# Mutating a minibinder against a DUF5069 protein

The target, a DUF5069 domain-containing protein from Bacteroidota: MASLVLLDALRRTARKLEEGAPYMWGHMGACNCGNLAQELTRLTQADIHAFAMARSGDWREQVEEYCPVSGLPIDLLIADLLQYGLTTSDLQHLEWLSDPKIKQRIPKERRDMMRHNCREDVVLYLRTWAEKLEEELLDSVALENLSKDTAPKTPSLAH

The starting 63-residue minibinder: MSRRSREIVEGIRVIGNREDDEDEAYRYLLREFGLSPMSIAILVRIYLEDEEELEKVVSYMMQ

The site is mostly helical. Binder helix 3 lies against target M28, I74, T88 and Q92, while helix 4 meets target S89, Q92, H93 and W96. All structures and outcomes here are computed, not measured in experiments.

## Round 1: S39T

Binder S39, in helix 3, hydrogen-bonds to target Q92. What does threonine do here? The modelled interface deteriorates, and the binder cannot be placed reliably. The hydroxyl survives, so the added methyl may crowd this spot.

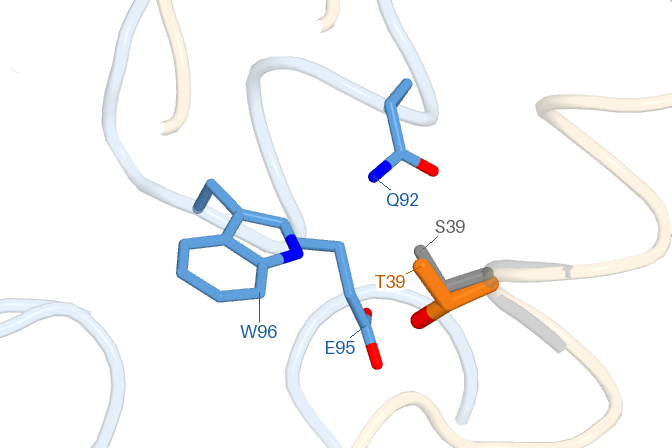
S39T overlaid on the earlier pose near target Q92, E95 and W96, with the old side chain gray, the new one orange and target residues blue. In every panel, a dashed line is a polar contact in that particular model; the discussion ignores those that don't recur across predictions.

## Round 2: E22S

Does it matter if helix 2's E22, which grazes target R55 and W59, becomes serine? The modelled interface is essentially unchanged. Serine finds no lasting contact, suggesting that glutamate contributes little here.

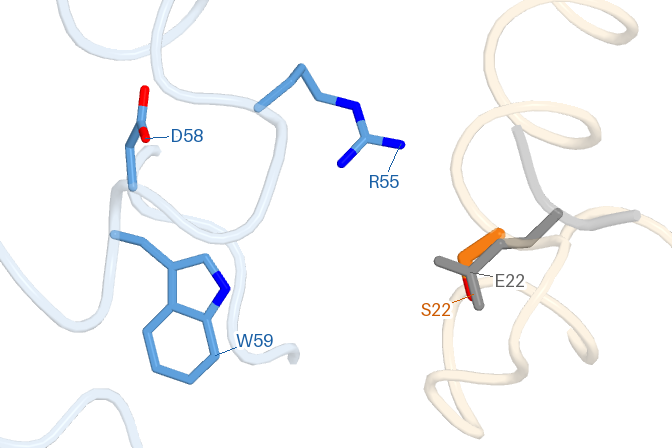
E22S beside target R55, D58 and W59.

## Round 3: F33E+V57F

Helix 2's F33 brushes target W96, and helix 4's V57 rests on target S89 and Q92. How do glutamate and phenylalanine compare? The modelled interface holds about level. Binder E33 has no stable partner, while F57 also reaches target H93. The mutations could be neutral or cancel out, and neither is kept.

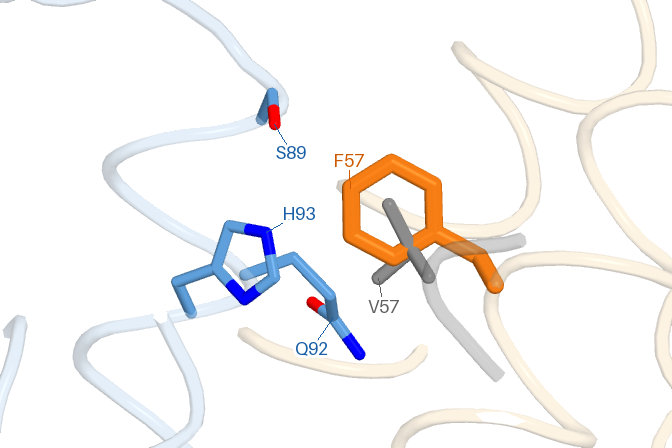
V57F with target S89, Q92 and H93.

## Round 4: L43S

Helix 3's L43 leans on target Q92. What if it becomes serine? The modelled interface deteriorates, leaving the binder's position uncertain. Serine is probably too small and polar to replace leucine's packing.

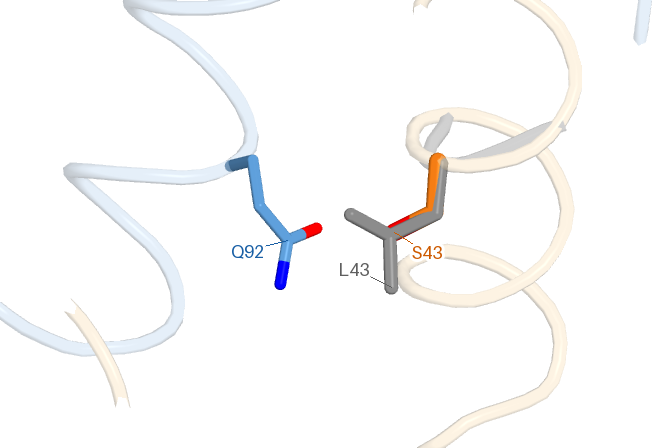
L43S on the earlier pose, beside target Q92.

## Round 5: S36L+L43V

Binder loop residue S36 hydrogen-bonds to target E95, while L43 touches target Q92. What happens with leucine and valine, respectively? Together they make the modelled interface deteriorate, and no dependable arrangement emerges. Leucine lacks the hydroxyl and valine has less reach, so either could be responsible.

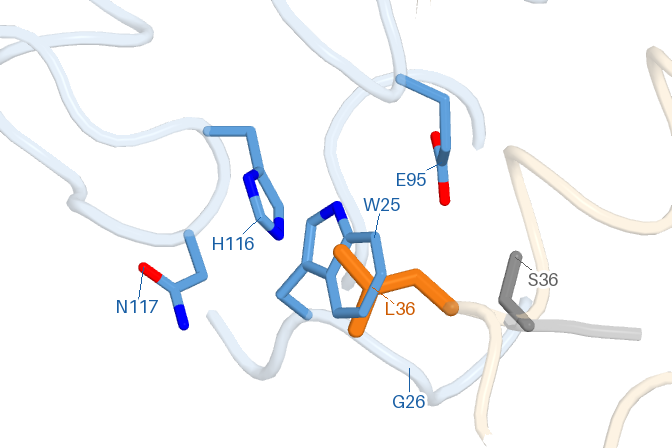
S36L on the earlier pose, among target W25, G26, E95, H116 and N117.

## Round 6: F33Y

What comes of turning binder F33, at the fringe of target W96, into tyrosine? The modelled interface improves, and this variant replaces the starting design as the current lead. Y33 still only skims that tryptophan, but binder M61 gains a backbone hydrogen bond to it, so the benefit may be indirect.

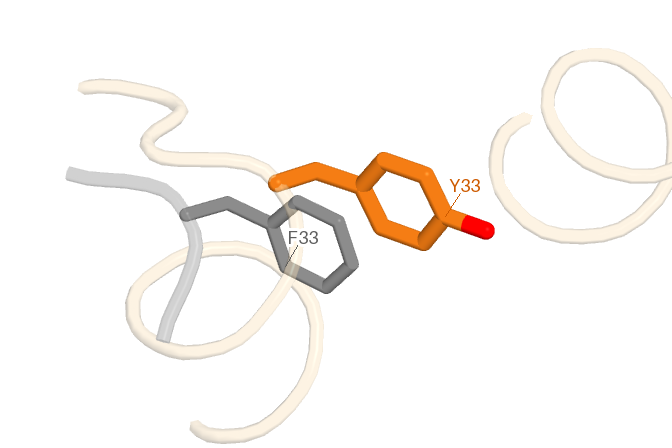
F33Y, with no target residue near enough to draw.

## Round 7: E22W+I42N

Binder E22 now lies against target R60, and helix 3's I42 against target L91 and Q92. How do tryptophan and asparagine fare? The modelled interface deteriorates sharply, with no trustworthy placement. A polar amide plausibly suits isoleucine's hydrophobic niche poorly, though the bulky tryptophan may also contribute.

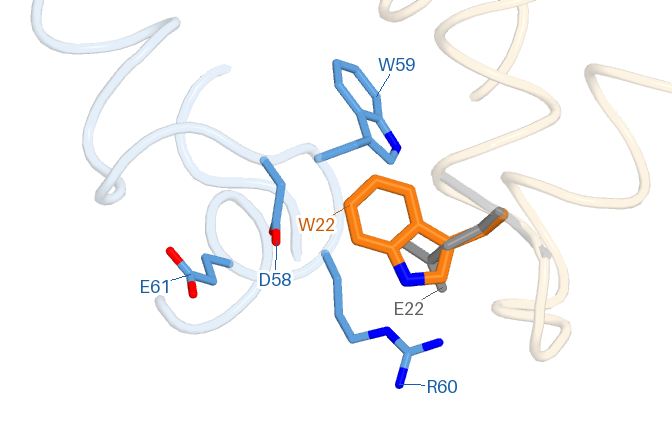
E22W on the earlier pose, near target D58, W59, R60 and E61.

## Round 8: D20L+E53K

Binder loop residue D20 has no regular target partner, whereas helix 4's E53 hydrogen-bonds to target S89. What do leucine and lysine bring? A large deterioration of the modelled interface follows, and the docking becomes unclear. Lysine cannot accept a hydrogen bond as glutamate does, which may matter, but the mutations are not separated.

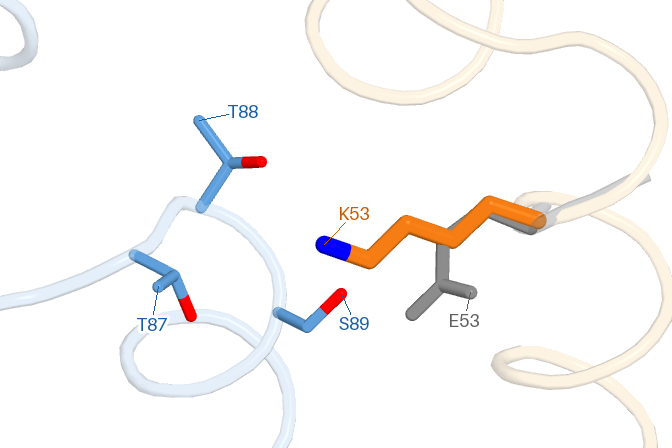
E53K on the earlier pose, near target T87, T88 and S89.

## Round 9: Y26R+L43N

Helix 2's Y26 sits against target W59, and binder L43 against target Q92. What if they become arginine and asparagine? The modelled interface deteriorates severely, leaving no reliable contacts to read. This fits a preference for leucine at binder position 43, although losing the aromatic ring could also hurt.

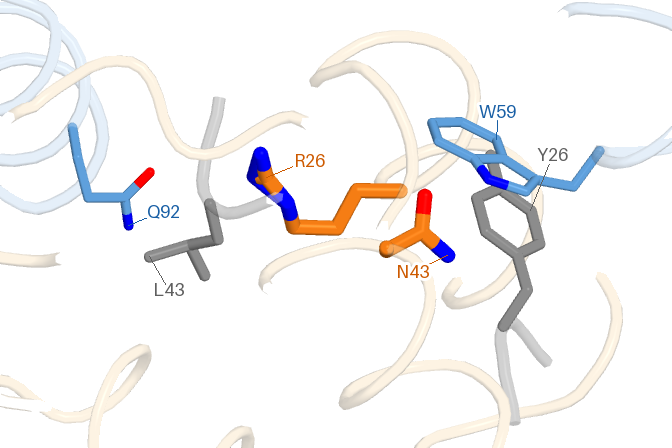
Y26R+L43N on the earlier pose, with target W59 and Q92.

## Round 10: P37A+I46L

In helix 3, P37 meets target M28 and I46 meets target T88. Do alanine and leucine change anything? The modelled interface improves, and both join F33Y in the current lead. Binder A37 only brushes target M28, while L46 stays on target T88. Binder S36 and M38 lose contacts with target E95, and binder M61 loses its backbone hydrogen bond, so contacts do not explain the gain. Both new residues favor helices, which may help.

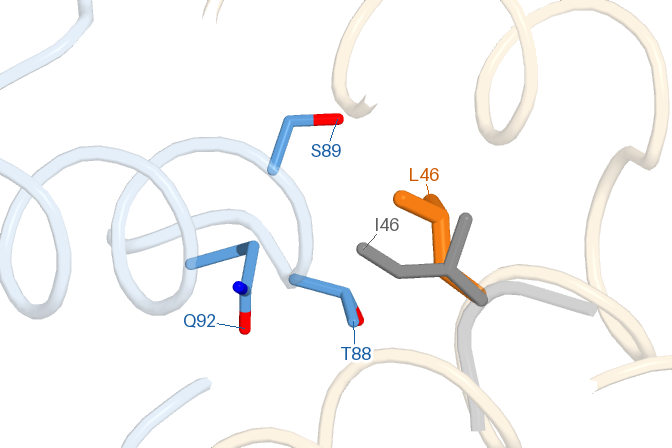
I46L beside target T88, S89 and Q92.

## Round 11: G34D

G34, in the loop before helix 3, lightly touches target W25 and W96. What is the effect of aspartate? It improves the modelled interface and enters the current lead. D34 hydrogen-bonds to target H116 and, through its backbone, to target W25. Binder A37 and M38 recover their packing, and M61 its hydrogen bond. The carboxylate probably supplies an anchor, while replacing glycine may steady the loop.

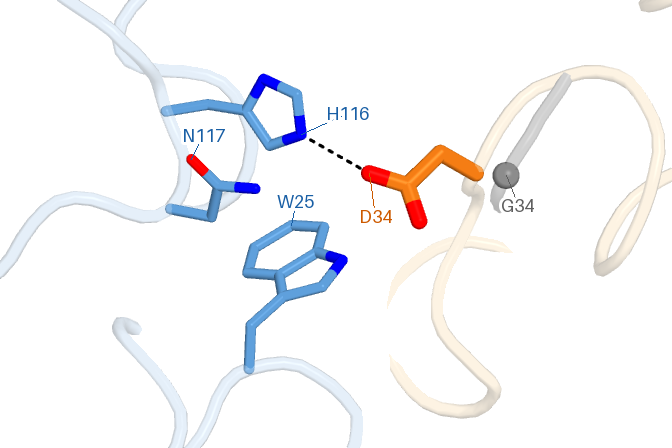
G34D with target W25, H116 and N117.

## Round 12: E22A

Binder E22 now forms a salt bridge with target R60. How does alanine compare? The modelled interface stays much the same, so glutamate remains. Binder A22 and Y26 both settle against target W59, perhaps offsetting a bridge that adds little.

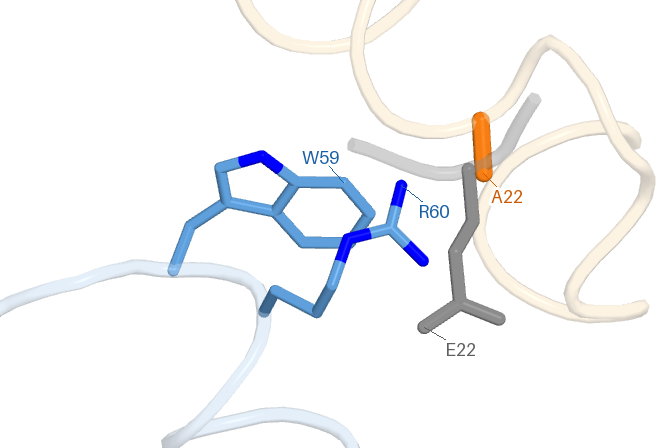
E22A beside target W59 and R60.

## Round 13: V57S

In the current lead, V57 spans target S89, Q92 and H93. What happens with serine? The modelled interface deteriorates greatly. S57 scarcely reaches target Q92, binder M61 stops packing there, and binder S39 switches its hydrogen bond from that glutamine to target W96. Valine's nonpolar bulk seems to support the whole cluster.

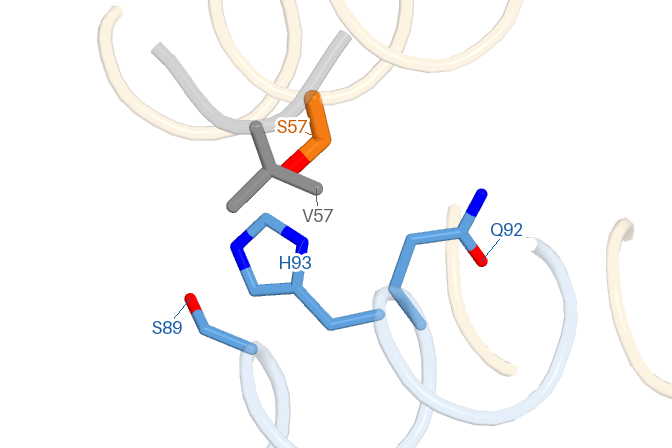
V57S with target S89, Q92 and H93.

## Round 14: I15N

Helix 1's I15 now makes glancing contact with target R55. What does asparagine offer? The modelled interface deteriorates, even though N15 hydrogen-bonds to that arginine. Among other losses, binder M38 no longer packs against target E95, nor binder R45 against target D75, suggesting an unfavorable shift in the fit.

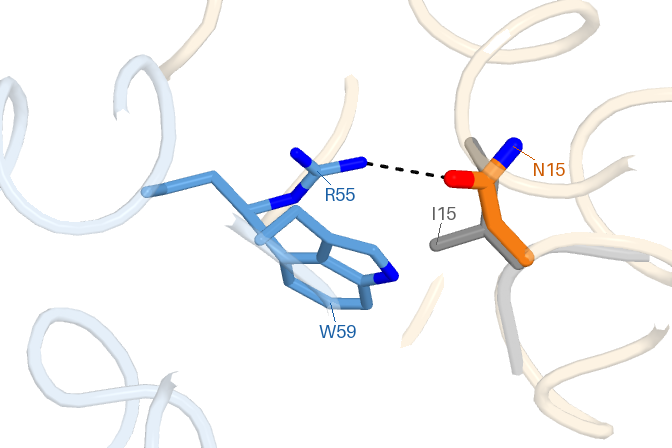
I15N near target R55 and W59.

## Round 15: R45Y

Helix 3's R45 stretches along target D75, I78, A79 and T88, forming a salt bridge with the aspartate. How does tyrosine fare? The deterioration of the modelled interface is large, and the binder's placement becomes doubtful. A rigid, neutral ring probably cannot reproduce arginine's flexible reach and charge.

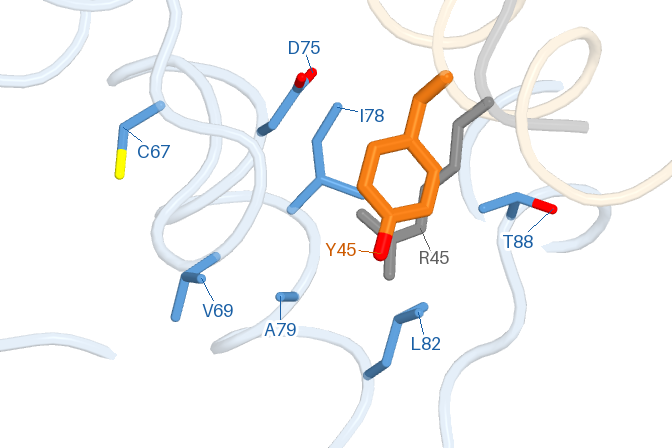
R45Y on the earlier pose, among target C67, V69, D75, I78, A79, L82 and T88.

## Round 16: M61L

Helix 4's M61 nestles against target Q92 and W96, with a backbone hydrogen bond to the latter. What if leucine takes its place? The modelled interface deteriorates steeply. L61 retains only the packing against target W96, and binder S39 loses its bond to target Q92. Methionine's longer, unbranched chain may be needed to span both partners.

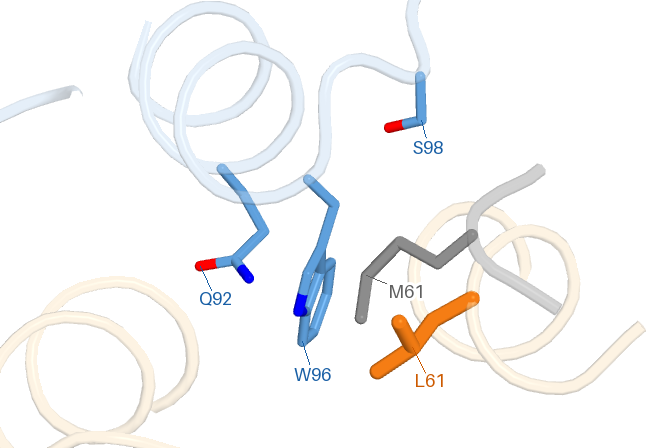
M61L with target Q92, W96 and S98.

## The resulting design: F33Y+G34D+P37A+I46L

The best design overall has a confidently modelled interface, greatly improved over the start: MSRRSREIVEGIRVIGNREDDEDEAYRYLLREYDLSAMSIAILVRLYLEDEEELEKVVSYMMQ

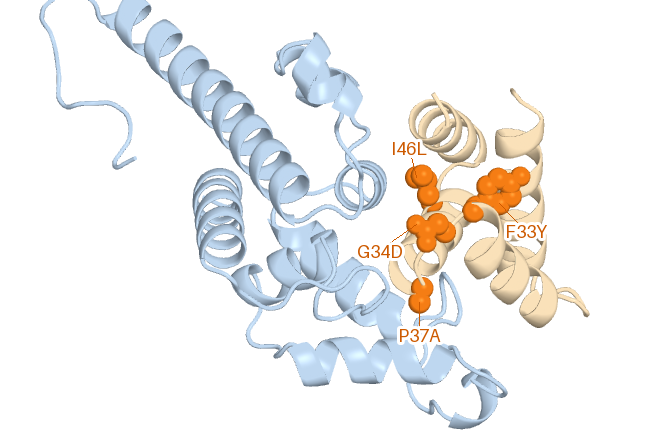
The final complex, with the target pale blue, the binder pale orange and the F33Y+G34D+P37A+I46L side chains as orange spheres.

## What this target wants

The predictions favor an interface carried by binder helices 3 and 4. Around target Q92, they prefer a small hydrogen-bonding serine at binder position 39, leucine at 43, nonpolar bulk at 57 and flexible methionine at 61. Binder R45 supplies a long, positive partner for target D75, and binder D34 a polar anchor at target W25 and H116.

Hydrophobic M38 and I42 and hydrogen-bonding E53 also line the binder's face, though none is tested alone. Tyrosine is favored at binder position 33, and A37 with L46 as a pair, while position 22 tolerates small residues.

The predictions argue against small polar replacements for the packing around target Q92, and against added branching at binder positions 39 and 61, however conservative those swaps look.